Mutating a nanobody against a RelE/ParE family toxin

The target, a bacterial RelE/ParE family toxin of a type II toxin-antitoxin system: MTGKKKAGRSLDILWSDRAKDDLAAIGDYIAADNPRAAMQWVDKLISDIERAAAMPLAGRIVPEYADRRDIREVFRRTYRIVYRVRDEAIEVLTIFEGHRVFPEEAIDREK

The starting nanobody, numbered sequentially along its chain: QVQLQESGGGLVQAGGSLRLSCAASGSTFRIKVAGWYRQAPGKEREFVAAISTGGVTNYADSVKGRFTISRDNAKNTVYLQMNSLKPEDTAVYYCAVILRGAPPSAYWGQGTQVTVSS

Every structure and outcome described here was computed, and none was measured in an assay.

1. The model indicated that Lys32Arg with Val56Leu greatly weakened the interface relative to the starting design. In the binder's CDR1, Arg32 kept the lysine's salt bridge to target Asp28 and added packing against target Ala24. In CDR2, Leu56 met target Asp33 and Pro35 as valine had, while binder Ser52 lost contact with Pro35. These small shifts did not explain so large a drop.

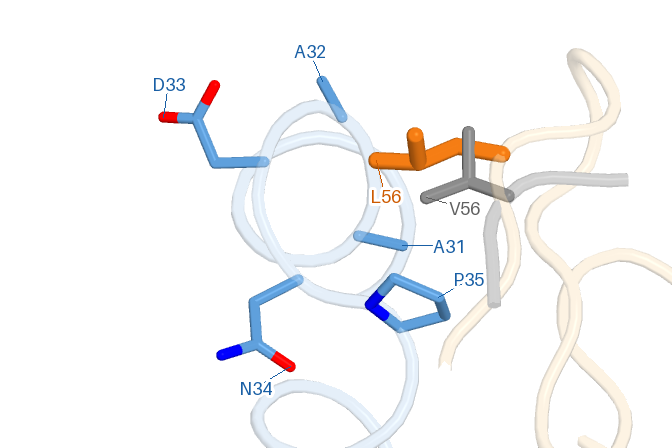
Val56Leu beside target Ala32, Asp33 and Pro35, with the old side chain gray, the new one orange and the target's residues blue. The close-ups each come from a single predicted structure, whose polar contacts are dashed; the text goes by what most predictions agree on, which may be fewer bonds.

2. After Lys32Leu and Ser105Asn, the nanobody was predicted to bind more tightly, and this variant became the running best. Leu32 gave up the salt bridge and lay against target Ala24 and Asp28. Binder Thr53 gained a hydrogen bond to that aspartate and Val56 reached target Ala32, although Ser52 again left target Pro35. Leucine may have suited the helix surface while a hydroxyl served the carboxylate. Position 105 in CDR3 stayed peripheral, but neither mutation was tested alone.

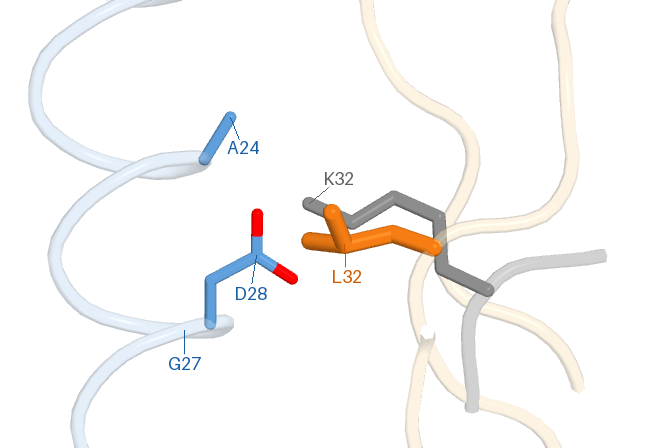
Lys32Leu beside target Ala24, Gly27 and Asp28.

3. When Ala50Trp and Ser52Phe were made, predicted binding went down sharply. The small CDR2 residues had rested against target Pro35 and Ala31, respectively, and the variant could not be placed reliably on the target. There was probably too little room for two aromatic rings.

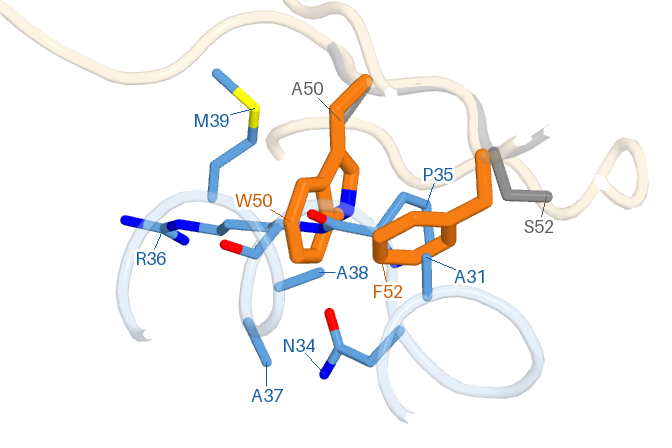
Ala50Trp and Ser52Phe, laid onto the earlier design's pose, near target Ala31, Pro35 and Arg36.

4. Predicted affinity with Val33Ile was improved, and the mutation was carried forward. Valine in CDR1 had touched target Ala31, Pro35 and Met39; isoleucine kept Ala31 and Met39 and exchanged Pro35 for Gly27. A glycine leaves a hollow on a helix, which the extra carbon plausibly helped fill. The backbone of binder Gly101 also gained a hydrogen bond to target Lys20.

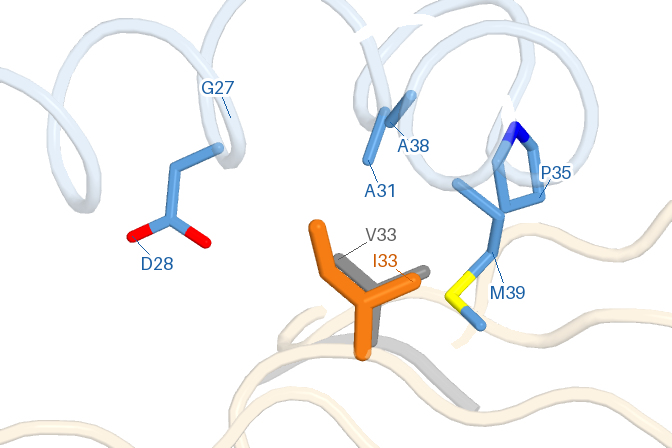
Val33Ile among target Gly27, Ala31, Pro35 and Met39.

5. According to the model, Ala34Gln, Ala50Leu, Ile51Val and Arg100Ile together weakened the interface severely, leaving no trustworthy binding arrangement. Isoleucine could not replace the salt bridge from binder Arg100 to target Asp28, and Leu50 may have crowded target Pro35. Binder positions 34 and 51 had only grazed the target, though they could matter for the nanobody's fold.

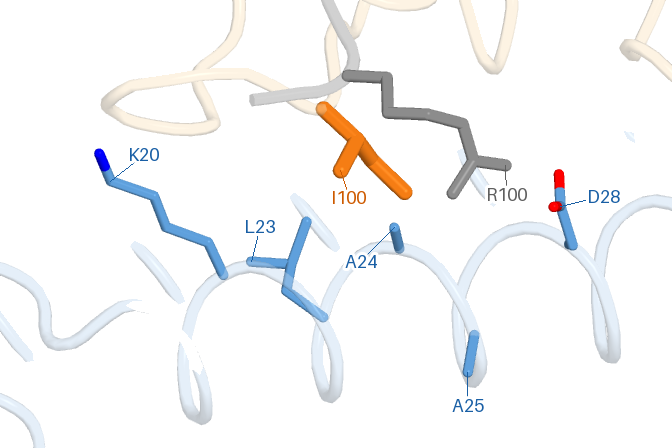
Arg100Ile, laid onto the earlier design's pose, near target Ala24 and Asp28.

6. After Gly35Phe, Val56Leu, Ile98Tyr and Pro104Met, binding was expected to be far looser. In CDR3, Ile98 had covered target Met39 and Val42, and Pro104 had fitted against target Trp15, Lys20 and Leu23. All four mutations added bulk, so crowding was plausible, but the modelled complex was too uncertain to locate a cause.

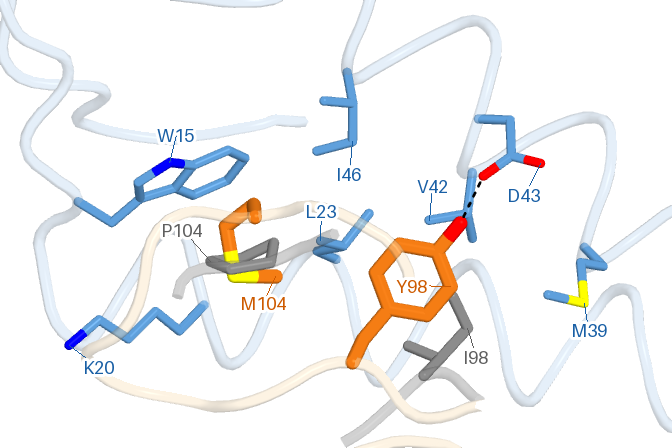
Pro104Met and Ile98Tyr with target Trp15, Leu23, Met39 and Val42.

7. With Ala96Phe and Ile98Thr in place, computed binding fell steeply. Phe96 reached target Met39, which alanine had scarcely met, whereas Thr98 lost it and kept only target Val42. Binder Tyr37 and Ile33 gained contacts, but Leu32 came away from target Ala24 and Asp28. A polar residue on a nonpolar patch, a ring displacing the binder, or both may have been responsible.

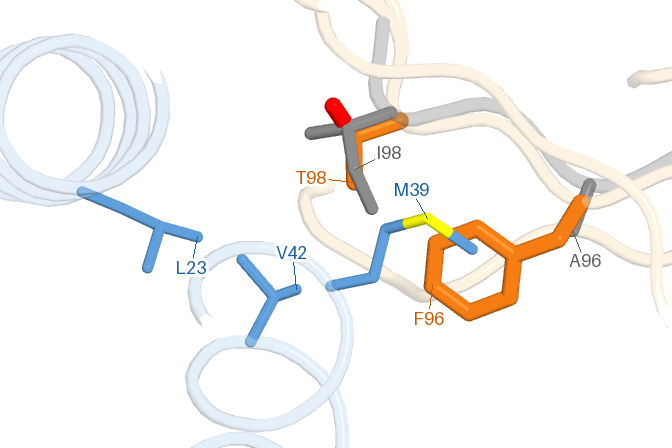
Ile98Thr and Ala96Phe with target Leu23, Met39 and Val42.

8. For Pro104Trp, predicted affinity was heavily compromised. Tryptophan retained target Trp15 and Leu23 and extended to Val42 and Ile46, but target Lys20 lost both its packing with this position and its hydrogen bond to binder Gly101. Proline's rigid ring probably supported a CDR3 shape worth more than the added hydrophobic reach.

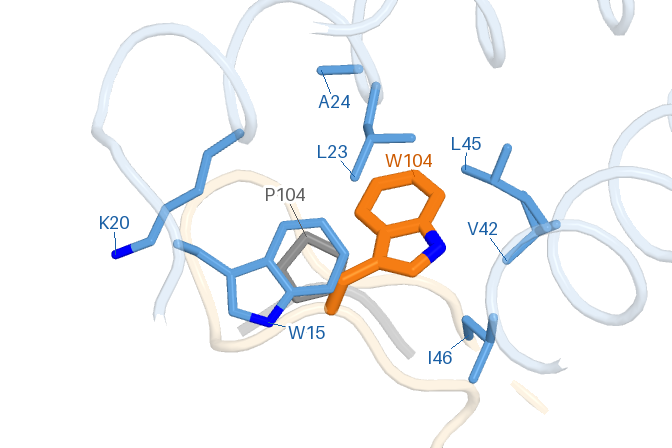
Pro104Trp among target Trp15, Lys20, Leu23, Val42 and Ile46.

9. The model found that Thr53Ser, Val56Thr, Asn58Trp and Ala106Leu strengthened the interface, and all four entered the running best. Ser53 preserved the hydrogen bond to target Asp28. Thr56, shaped like valine but bearing a hydroxyl, left target Pro35 and hydrogen-bonded to the backbone of target Ala32. Trp58 lost a hydrogen bond to the backbone of target Arg36 but still covered Asn34, Pro35 and Arg36, now with a broad ring. Leu106 packed against target Met39 and Asp43, where alanine had hardly reached. Their separate contributions remained unresolved.

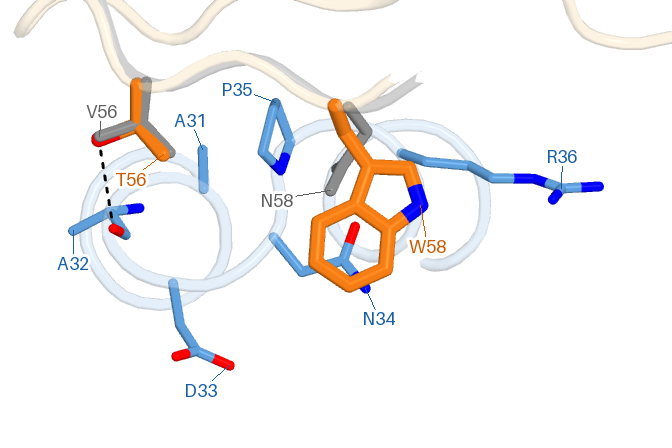
Asn58Trp and Val56Thr along target Ala32, Asn34, Pro35 and Arg36.

10. After Leu32Lys and Trp58Asn, the nanobody was predicted to bind more loosely. These reversions restored the original salt bridge to target Asp28 and the backbone hydrogen bond to target Arg36. However, binder Ser53 and Arg100 both lost Asp28, and Ile33 lost target Gly27. Lysine may have competed with the aspartate's other partners, and removing the tryptophan ring may also have counted.

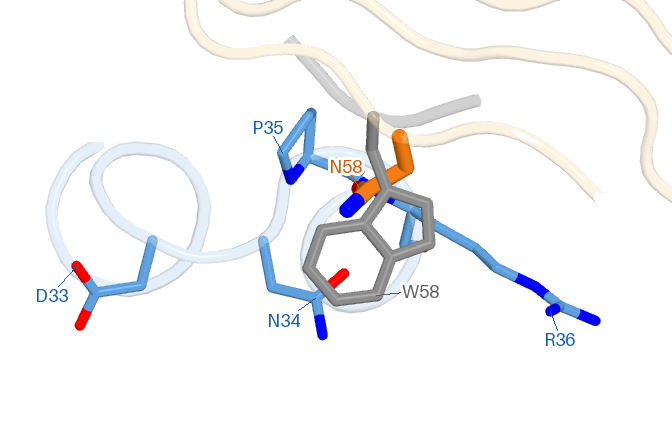
Trp58Asn beside target Asn34, Pro35 and Arg36.

11. When Ala50Ile, Thr56Met, Trp58Tyr and Pro104Trp were introduced, predicted binding dropped a long way, and no dependable complex emerged. Pro104Trp had already been costly alone. In addition, Met56 lacked the hydroxyl that had served target Ala32, and Ile50 put more bulk beside target Pro35. Tyr58 could not be judged in this company.

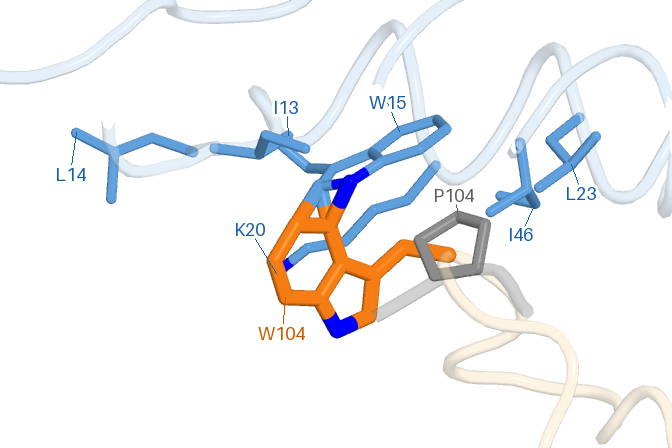
Pro104Trp with target Trp15, Lys20, Leu23 and Ile46.

12. Modelled affinity for Leu32Arg, Ile51Met, Arg100Leu and Asn105Gln was much reduced. Arg32 formed a salt bridge to target Asp28, while Leu100 lost that link and found no stable partner; binder positions 51 and 105 stayed marginal. The hydrogen bonds from binder Ser53 and Gly101 disappeared, as did the contact of Ile98 with target Met39. A charge at position 32 apparently could not stand in for one at 100.

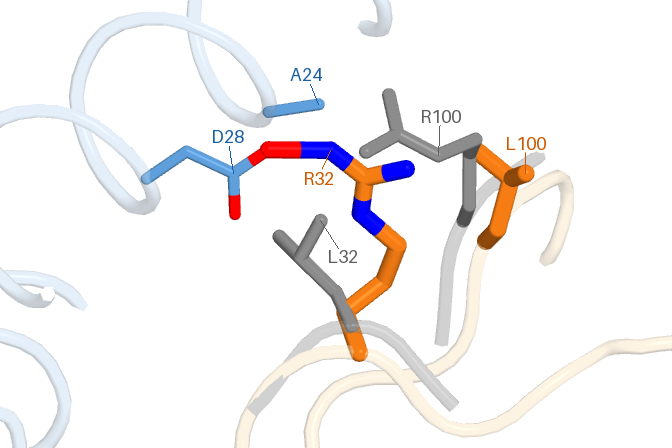
Leu32Arg and Arg100Leu near target Ala24 and Asp28.

13. In the model, Asn105Phe weakened the interface. Asparagine had only brushed target Val42 and Ile46. The ring settled against Ile46, but neighbouring binder Pro104 lost target Lys20, suggesting that the new contact pulled the loop from its preferred seat.

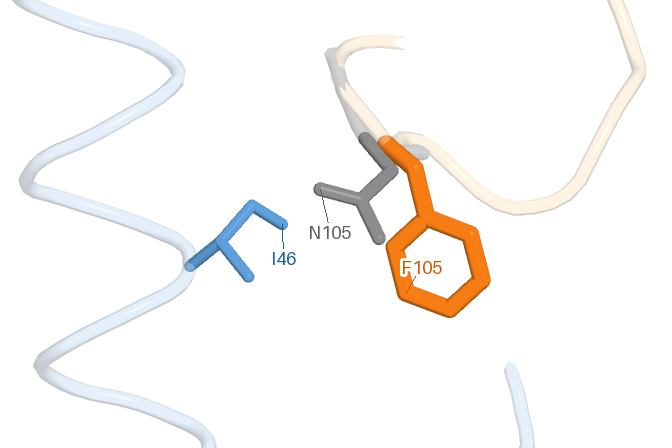
Asn105Phe beside target Ile46.

14. After Ser53Trp, Ala96Tyr, Arg100Phe and Pro104Leu, much looser binding was predicted, with the nanobody's placement left uncertain. The variant removed both polar partners of target Asp28, replaced the proline facing target Trp15 and added bulk near target Met39. Any of these could have contributed.

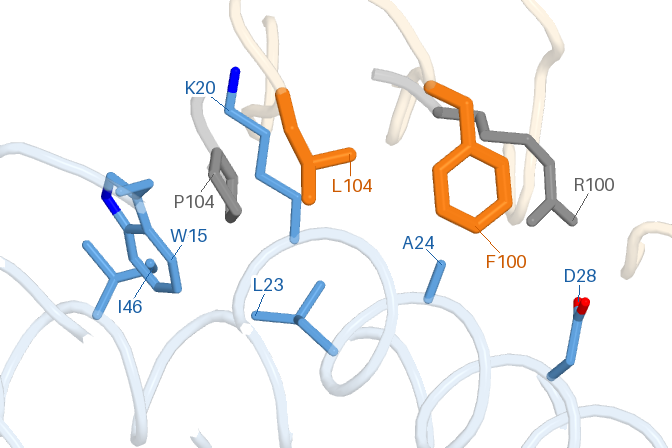
Pro104Leu and Arg100Phe, laid onto the earlier design's pose, near target Trp15, Lys20, Leu23 and Asp28.

15. With Ser52Asp, computed binding went down. Aspartate still touched target Ala31, but binder Thr56 lost both its packing and its hydrogen bond with target Ala32. A new contact between binder Tyr37 and target Met39 did not compensate. A carboxylate was probably ill suited to this close, alanine-lined surface.

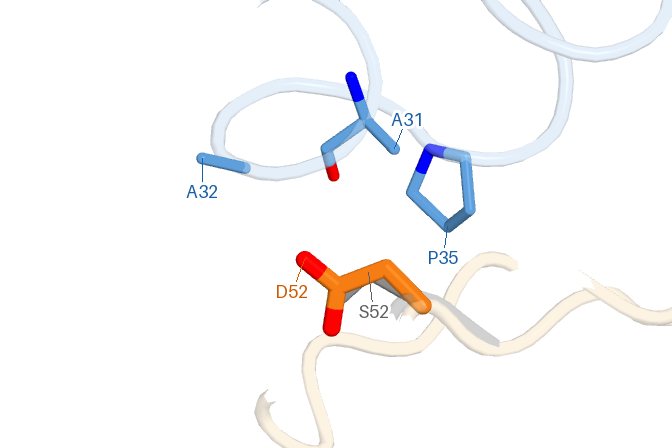
Ser52Asp beside target Ala31, Ala32 and Pro35.

16. Predicted affinity for Asn105Asp was essentially unaltered, and the running best kept asparagine. Both side chains only skimmed target Val42 and Ile46, so a charge of similar size was presumably tolerated at this edge.

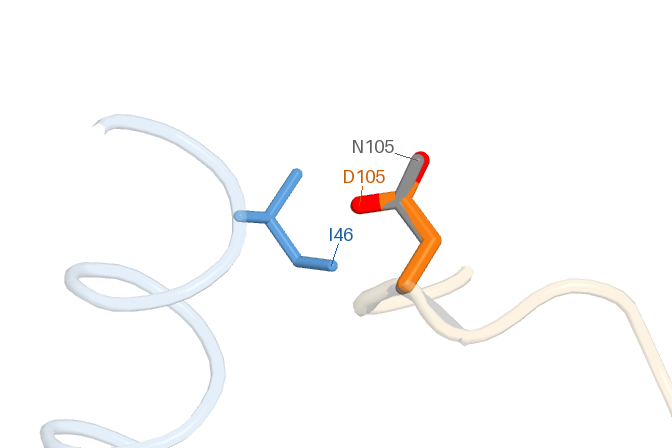
Asn105Asp beside target Ile46.

The best design overall was variant 9, carrying Lys32Leu, Val33Ile, Thr53Ser, Val56Thr, Asn58Trp, Ser105Asn and Ala106Leu. Its interface was modelled with confidence, and it was predicted to bind far better than the starting nanobody.

Its sequence: QVQLQESGGGLVQAGGSLRLSCAASGSTFRILIAGWYRQAPGKEREFVAAISSGGTTWYADSVKGRFTISRDNAKNTVYLQMNSLKPEDTAVYYCAVILRGAPPNLYWGQGTQVTVSS

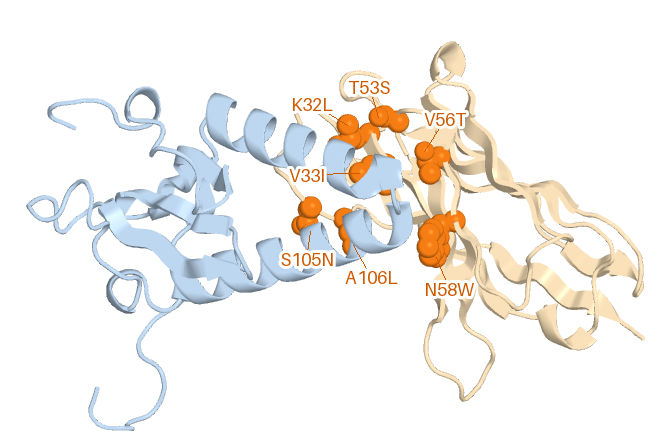
The whole final complex, with the target pale blue, the binder pale orange and the side chains that differ from the start as orange spheres.

Against this target, the predictions favored closely fitted aliphatic side chains along the helices: binder Leu32 and Ile33 on the face bearing target Ala24, Gly27 and Ala31, and binder Ile98 and Leu106 around target Met39. Only Ile33 was shown to bring a gain by itself. They also favored binder Pro104 against target Trp15, Lys20 and Leu23, with the Gly101 backbone bonded to that lysine.

Target Asp28 was best served by binder Arg100 and a small hydroxyl residue at 53. Nearby, the preferred design set Thr56 against the backbone of target Ala32, Trp58 across target Asn34 to Arg36, and framework Phe47 on that arginine, while keeping binder positions 50 and 52 small and uncharged.

Single mutations argued against tryptophan at binder position 104, aspartate at 52 and phenylalanine at 105, where asparagine and aspartate fared alike. Combined mutations argued, less directly, against a positive charge at 32, bulk at 50 or 96, and replacement of Ile98 or Arg100.